# Design review: a nanobody against a Gordonia family I36 peptidase inhibitor

The starting design is a nanobody (VHH) that sets its three CDR loops against the strands and adjoining loops of a family I36 peptidase inhibitor from Gordonia.

Target sequence: MKSTHTRLATAGASLALAAGALAVGTSSATAAPIAPSCDVGQYTVTSVVTAKSAATICQWGNGDLEYRGVARSTGNTLCIPVSGVYAQENGSGRYYYVAYNNGYKYSVFDGLGLSIVGPDGILISSEDAL

Starting design: EVQLVESGGGLVQPGGSLRLSCAASGFTSRFEVMGWFRQAPGQEREFVAAILVRFGVKDYSDSAEGRFTISRDNAKNTVYLQMNSLKPEDTGVYFCARSRSFTRPDDADVWGQGTQVTVSS

Predicted starting complex, target first:
Amino acid sequence: MKSTHTRLATAGASLALAAGALAVGTSSATAAPIAPSCDVGQYTVTSVVTAKSAATICQWGNGDLEYRGVARSTGNTLCIPVSGVYAQENGSGRYYYVAYNNGYKYSVFDGLGLSIVGPDGILISSEDAL
Amino acid sequence: EVQLVESGGGLVQPGGSLRLSCAASGFTSRFEVMGWFRQAPGQEREFVAAILVRFGVKDYSDSAEGRFTISRDNAKNTVYLQMNSLKPEDTGVYFCARSRSFTRPDDADVWGQGTQVTVSS
Repeated sequence: MKSTHTRLATAGASLALAAGALAVGTSSATAAPIAPSCDVGQYTVTSVVTAKSAATICQWGNGDLEYRGVARSTGNTLCIPVSGVYAQENGSGRYYYVAYNNGYKYSVFDGLGLSIVGPDGILISSEDAL
Repeated sequence: EVQLVESGGGLVQPGGSLRLSCAASGFTSRFEVMGWFRQAPGQEREFVAAILVRFGVKDYSDSAEGRFTISRDNAKNTVYLQMNSLKPEDTGVYFCARSRSFTRPDDADVWGQGTQVTVSS
């Protein structure tokens, strides 16, 4: 799998190309769920673990944001630039983060969960945080 | 069984406003995507607006963007469409739907009965 590391502003227009879409899988709960780690030189902004997936939003020193996801059953990973940051509409003061890969829209809702929408607009996954 | 009941349609002058409501009843699980579609006579249902109910993410058709607002009241299991700056081309039957996608009517698995919106001078 090929990871893409791109420094984008929140209004970035570039289509980032990265290794394939994150596969969503089912797994039995065994050990404590593990969110992906950020690289050296990055800071963790937030992590969300769900029944089938986990994702971490990482930030480089220059402020660029990166989505790192894993399907828990397969171990398949995805590393792509965040293309947008938005306020949650629940009054919490928290954000959600959007990243695109091959037409798939990955969203991380800080403190709430994850969603994945396919290229044709189909909701593939919508899961609460554990 | 999930049932969707629309209300709030009516006759309004161009530039006017209406608020449509879609009350959901029956099966109590959260709806994943709720949307509004409209149908003019002789045309197919077209996407107007949708909301991912779990997280409140919204999407709009080009014609609705900036004029219409979709919202939800989870306590009442109700989704709203506030329609402002209405134009004659907004005339049609407005349907609420539960769907697995944001924009495609073929992906909807529950439809309401529809409510008529007429915008005429």

Numbering is sequential along each chain and follows no antibody scheme. Structures and outcomes alike are computed predictions, not measurements.

In CDR2, binder Phe55 lies across target Phe109 and Leu112 through Ser115, while binder Arg54 and Lys58 form salt bridges with target Asp128 and Glu89, respectively. CDR1 leans on target Leu123, and CDR3 runs along the target loop from Gly121 to Leu123. Each trial edits the reference, meaning the best design so far, and is compared with it.

Trial 1. The edits are Phe55Arg + Phe102Met. Binder Phe55 covers the patch around target Phe109, and binder Phe102 shares a backbone hydrogen bond with target Gly121. With these edits, the binder is predicted to grip the target worse. The variant cannot be placed reliably. Putting a charge on a nonpolar patch is a plausible cost, though the methionine may contribute.

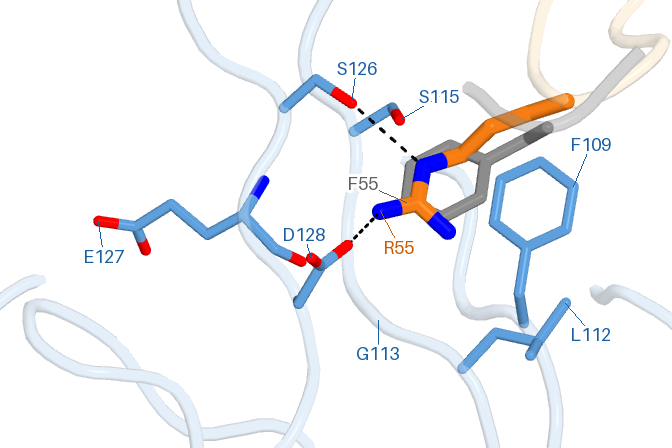
Phe55Arg beside target Phe109, Leu112 and Asp128, with the old side chain gray, the new one orange and target residues blue. Throughout, dashed lines are the polar contacts of just the one model drawn; the description keeps to bonds found in a majority of the models.

Trial 2. Glu32Phe replaces a CDR1 residue that rests against target Leu123. Its predicted effect on binding is detrimental. No dependable pose emerges, but the loss suggests that this site suits a flexible acid better than a bulky ring, despite the neighboring leucine.

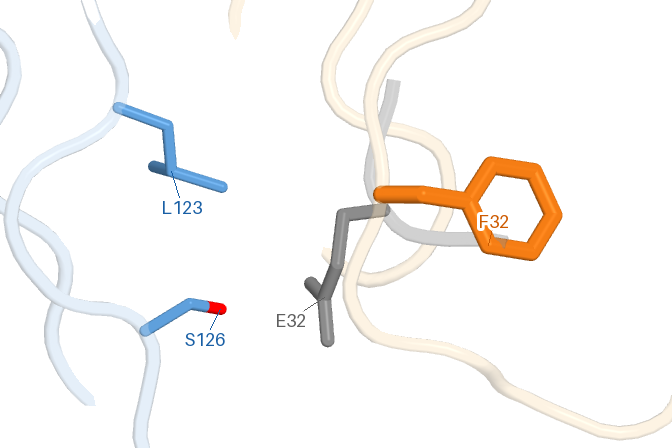
Glu32Phe beside target Leu123 and Ser126.

Trial 3. The edits are Arg54His + Phe55His + Phe102Thr. Binder Arg54 bonds to target Ser126 and Asp128, Phe55 covers the nonpolar patch, and the Phe102 backbone pairs with target Gly121. Together the edits lower predicted affinity, and the new contacts are uncertain. Histidine, shorter than arginine, mostly uncharged and more polar than phenylalanine, may fill neither CDR2 role.

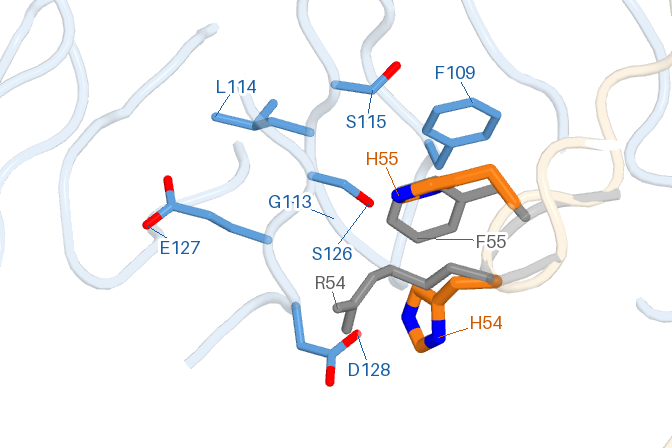
Phe55His and Arg54His near target Phe109, Ser126 and Asp128, with the designs superimposed.

Trial 4. The edits are Phe55Gly + Gly56Asp + Ser101His. Next to the Phe55 ring, binder Gly56 grazes target Glu89, while binder Ser101 meets target Ile122. Introduced into the reference, the set produces a loss in modelled binding, with no settled pose. Removing the ring and bringing an acid near target Glu89 could both hurt.

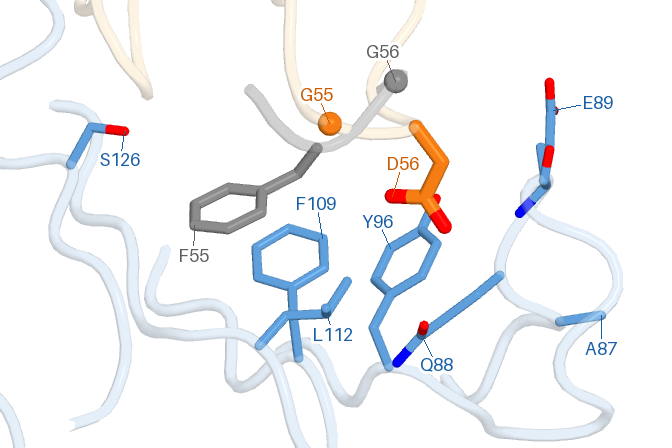
Phe55Gly and Gly56Asp near target Glu89, Tyr96 and Phe109, with the designs superimposed.

Trial 5. The edits are Phe55Trp + Arg100Leu + Ser101Phe. Binder Phe55 sits on the nonpolar patch, Arg100 and Ser101 touch target Ile122, and the Arg100 backbone pairs with target Leu123. Predicted engagement of the target by this variant wanes. Its placement is unresolved, so crowding by the larger rings is only a possible explanation.

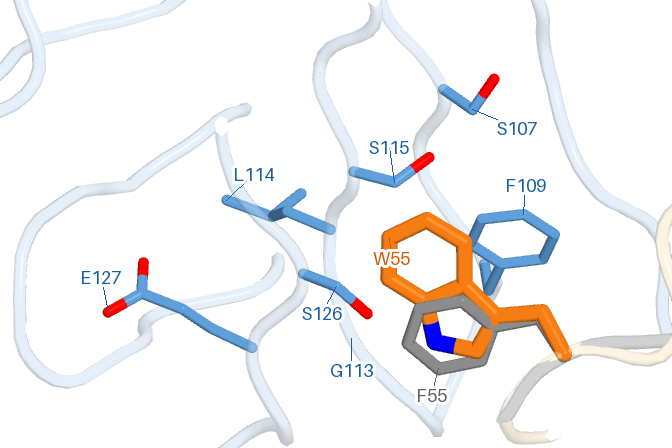
Phe55Trp near target Phe109, Leu114 and Ser115, with the designs superimposed.

Trial 6. The edits are Arg54Asn + Asp107Trp. Binder Arg54 holds target Ser126 and Asp128, and binder Asp107 brushes target Ile122. If you make both edits, expected binding goes down. The new contacts cannot be read, but a short, neutral asparagine cannot keep the salt bridge, which may explain part of the loss. The starting design remains the reference.

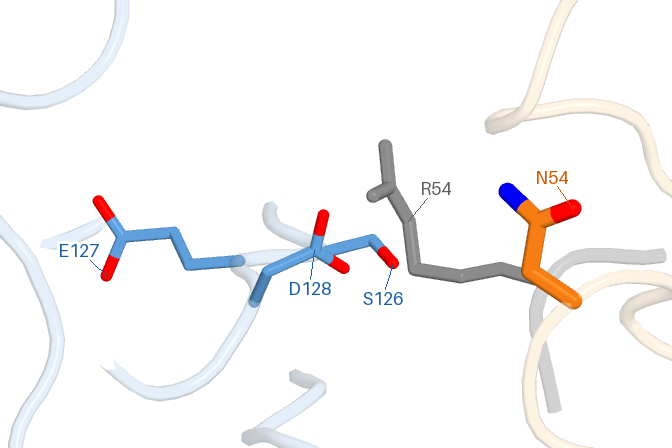
Arg54Asn beside target Ser126, Glu127 and Asp128.

Trial 7. The edits are Phe31Ile + Leu52Phe + Pro105Gly, one in each CDR. Binder Leu52 touches target Leu123, while Phe31 and Pro105 have no lasting contact. With these edits, the binder is predicted to grip the target far better, and the variant becomes the reference. The pose shifts: binder Phe52 settles against target Tyr96 and Phe109, Ile31 skims target Leu123, and Gly105 stays clear. Binder Arg30 gains contact with target Ile122 and a backbone bond to Leu123, and binder Glu32 gains a salt bridge to target Lys105. Some contacts go, including that of binder Val33 with target Leu123. Aromatic packing is a likely contributor, but the gain belongs to the edits as a set.

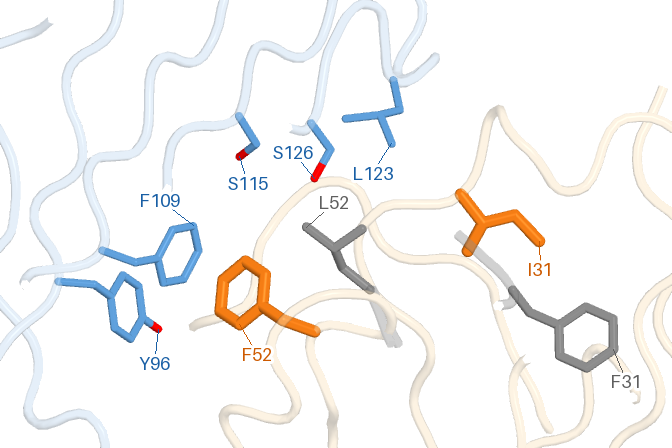
Leu52Phe and Phe31Ile with target Tyr96, Phe109 and Leu123.

Trial 8. The edits are Phe55Thr + Arg100Ser + Phe102His. Binder Phe55 still covers its patch, Arg100 now hydrogen-bonds to target Gly103 and Lys105, and binder Phe102 lies against target Tyr96. The predicted effect on binding is strongly detrimental, and no reliable pose remains. The small threonine and serine probably give up packing and reach.

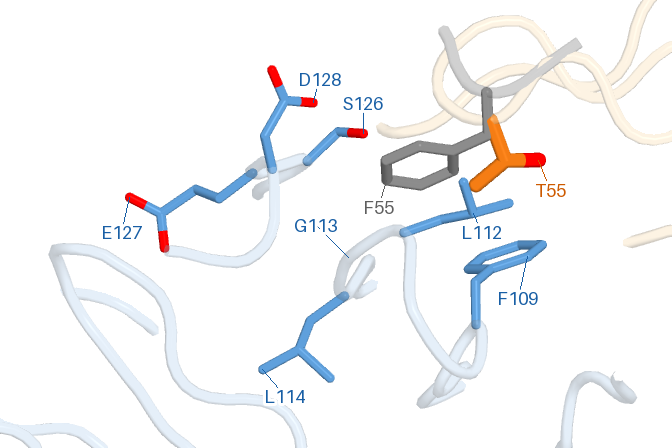
Phe55Thr near target Phe109, Leu112 and Leu114, with the designs superimposed.

Trial 9. Phe102Glu replaces the CDR3 ring that touches target Tyr96. The edit raises predicted affinity and is carried forward. Glu102 finds no stable partner. A backbone hydrogen bond to target Lys105 passes from binder Arg100 to Ser101, and binder Thr103 leaves target Tyr86. CDR3 appears to resettle, but these contacts do not explain the gain.

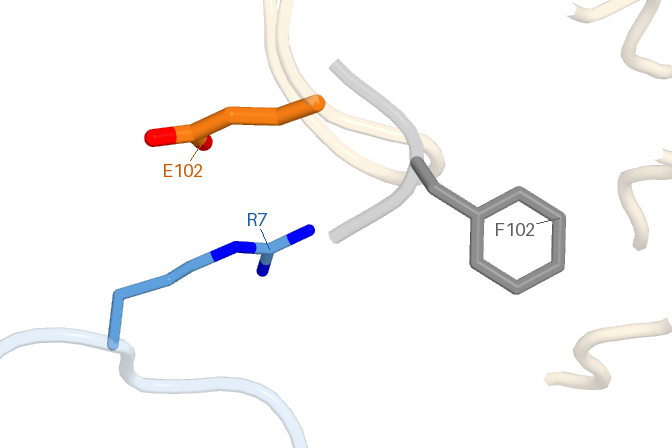
Phe102Glu near target Arg7, with the designs superimposed.

Trial 10. The edits are Phe52Leu + Glu102Tyr + Gly105Ser. Of the old residues, only Phe52 consistently touches the target, at Tyr96 and Phe109. Introduced into the reference, the set produces a large loss in computed binding and leaves the pose undefined. Leucine may be unable to replace the ring's broad contact, though either CDR3 edit could matter.

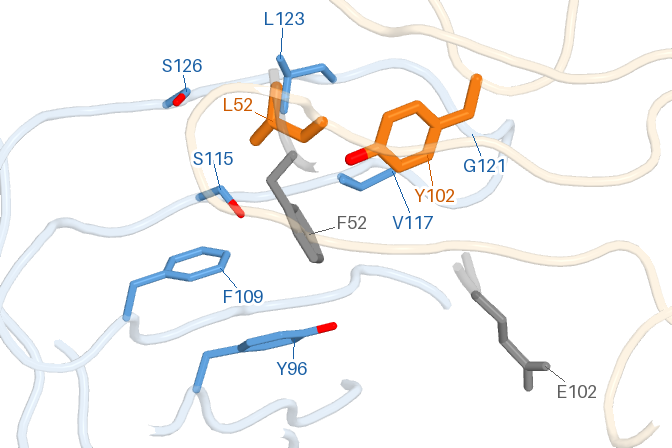
Phe52Leu and Glu102Tyr with target Tyr96, Phe109 and Leu123.

Trial 11. Asp59Arg reverses the charge of a CDR2 residue with no regular target contact. Predicted engagement of the target wanes. Yet Arg59 reaches target Tyr86 and Tyr96, hydrogen-bonding to the latter, and CDR3 rearranges its own hydrogen bonds. The contacts do not account for the loss, and adding them is evidently no guarantee of improvement.

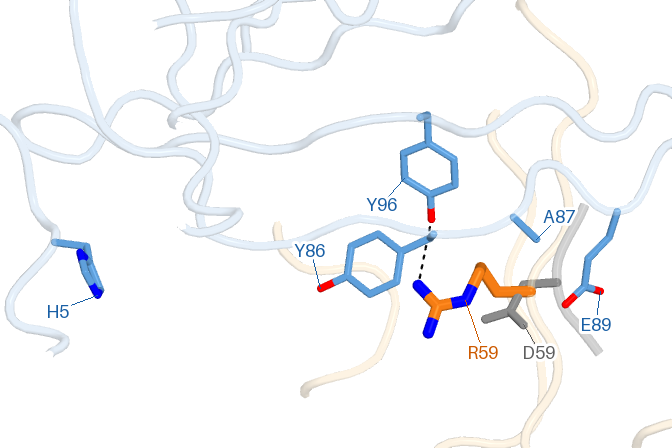
Asp59Arg beside target Tyr86, Glu89 and Tyr96.

Trial 12. The edits are Phe52Leu + Glu102Tyr + Asp107Asn. Binder Phe52 rests on target Tyr96 and Phe109, and the two acids lack steady partners. If you make these edits, expected binding goes down sharply, with no trustworthy placement. The pair shared with trial 10 is the likely cause, although neither trial separates its members.

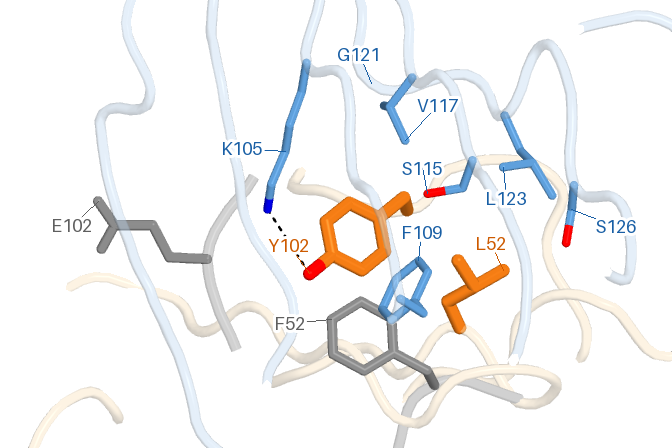
Phe52Leu and Glu102Tyr with target Lys105, Phe109 and Val117.

Trial 13. Phe52Gly removes the side chain that meets target Tyr96 and Phe109. With this edit alone, the binder is predicted to grip the target far worse and has no clear pose. This supports Phe52 as an anchor, though glycine may also loosen CDR2.

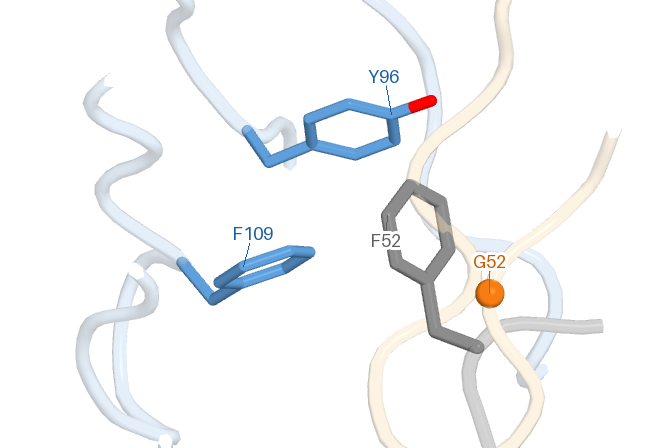
Phe52Gly beside target Tyr96 and Phe109.

Trial 14. Ser99Thr + Asp107Asn changes two CDR3 residues that have no persistent target contact. The predicted effect on binding is favorable, and both edits join the reference. Neither new residue engages the target, but binder Glu102 now lies against target Tyr86 and hydrogen-bonds to target Tyr100, while binder Ser101 loses its bond to target Lys105. The benefit is probably indirect, through loop shape or charge.

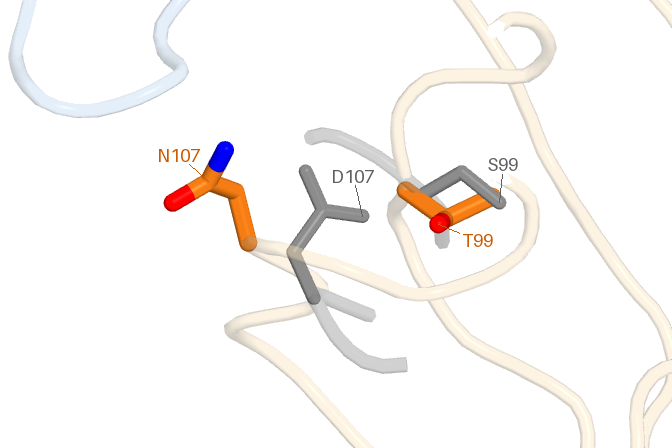
Ser99Thr and Asp107Asn, with no target residue near enough to draw.

Trial 15. The edits are Ser29Glu + Phe55Leu. Binder Ser29 grazes target Leu123, and binder Phe55 spans target Phe109, Leu112, Gly113, Leu114 and Glu127. Predicted engagement of the target wanes steeply. Glu29 stays marginal, while Leu55 keeps only target Phe109 and Gly113. Binder Arg54 loses its bonds to target Ser126 and Asp128, and binder Asp59 comes close to the like charge of target Glu89. The smaller leucine plausibly unseats CDR2, although it is not tested alone.

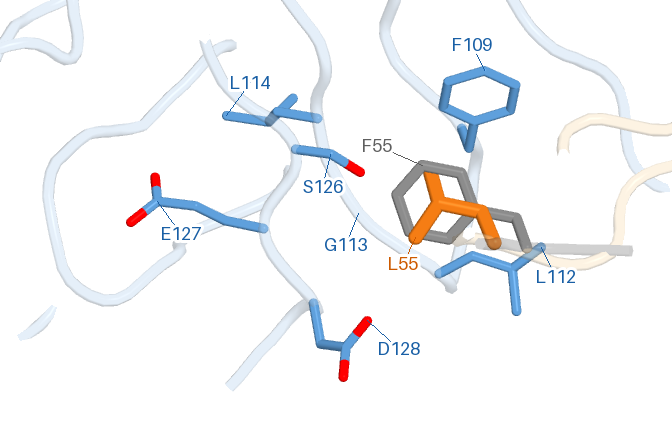
Phe55Leu beside target Phe109, Leu112, Gly113 and Leu114.

The best design is the trial 14 variant, carrying Phe31Ile + Leu52Phe + Ser99Thr + Phe102Glu + Pro105Gly + Asp107Asn. It is predicted to bind far better than the start, and its interface is modelled with confidence.

Final design: EVQLVESGGGLVQPGGSLRLSCAASGFTSRIEVMGWFRQAPGQEREFVAAIFVRFGVKDYSDSAEGRFTISRDNAKNTVYLQMNSLKPEDTGVYFCARTRSETRGDNADVWGQGTQVTVSS

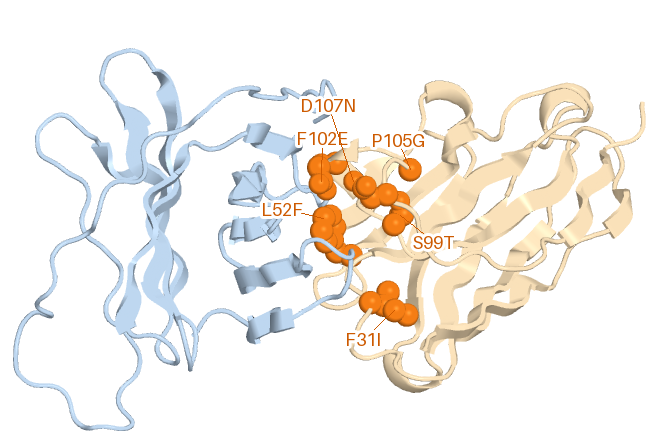
The final complex, with the target pale blue, the binder pale orange and side chains that differ from the start as orange spheres.

The predictions favor an aromatic CDR2 on the target's strands: phenylalanine at binder position 52 against target Tyr96 and Phe109, and another at 55 over target Phe109 and Leu112 through Leu114. Every variant replacing either ring fares worse, although position 55 is never edited alone.

Around that core they favor complementary charges: binder Arg54 with target Asp128, binder Glu32 and Glu102 with target Lys105, and binder Asp59 with target Arg7. The Glu102 and Asp59 bridges are seen in the final model and may not explain earlier outcomes. Binder Arg30 adds backbone pairing with target Leu123.

The predictions argue against small or polar residues at the aromatic anchors, a bulky ring at binder position 32 or 102, and charge reversal at 59. Modest CDR3 edits can help even when the edited residues stay off the target.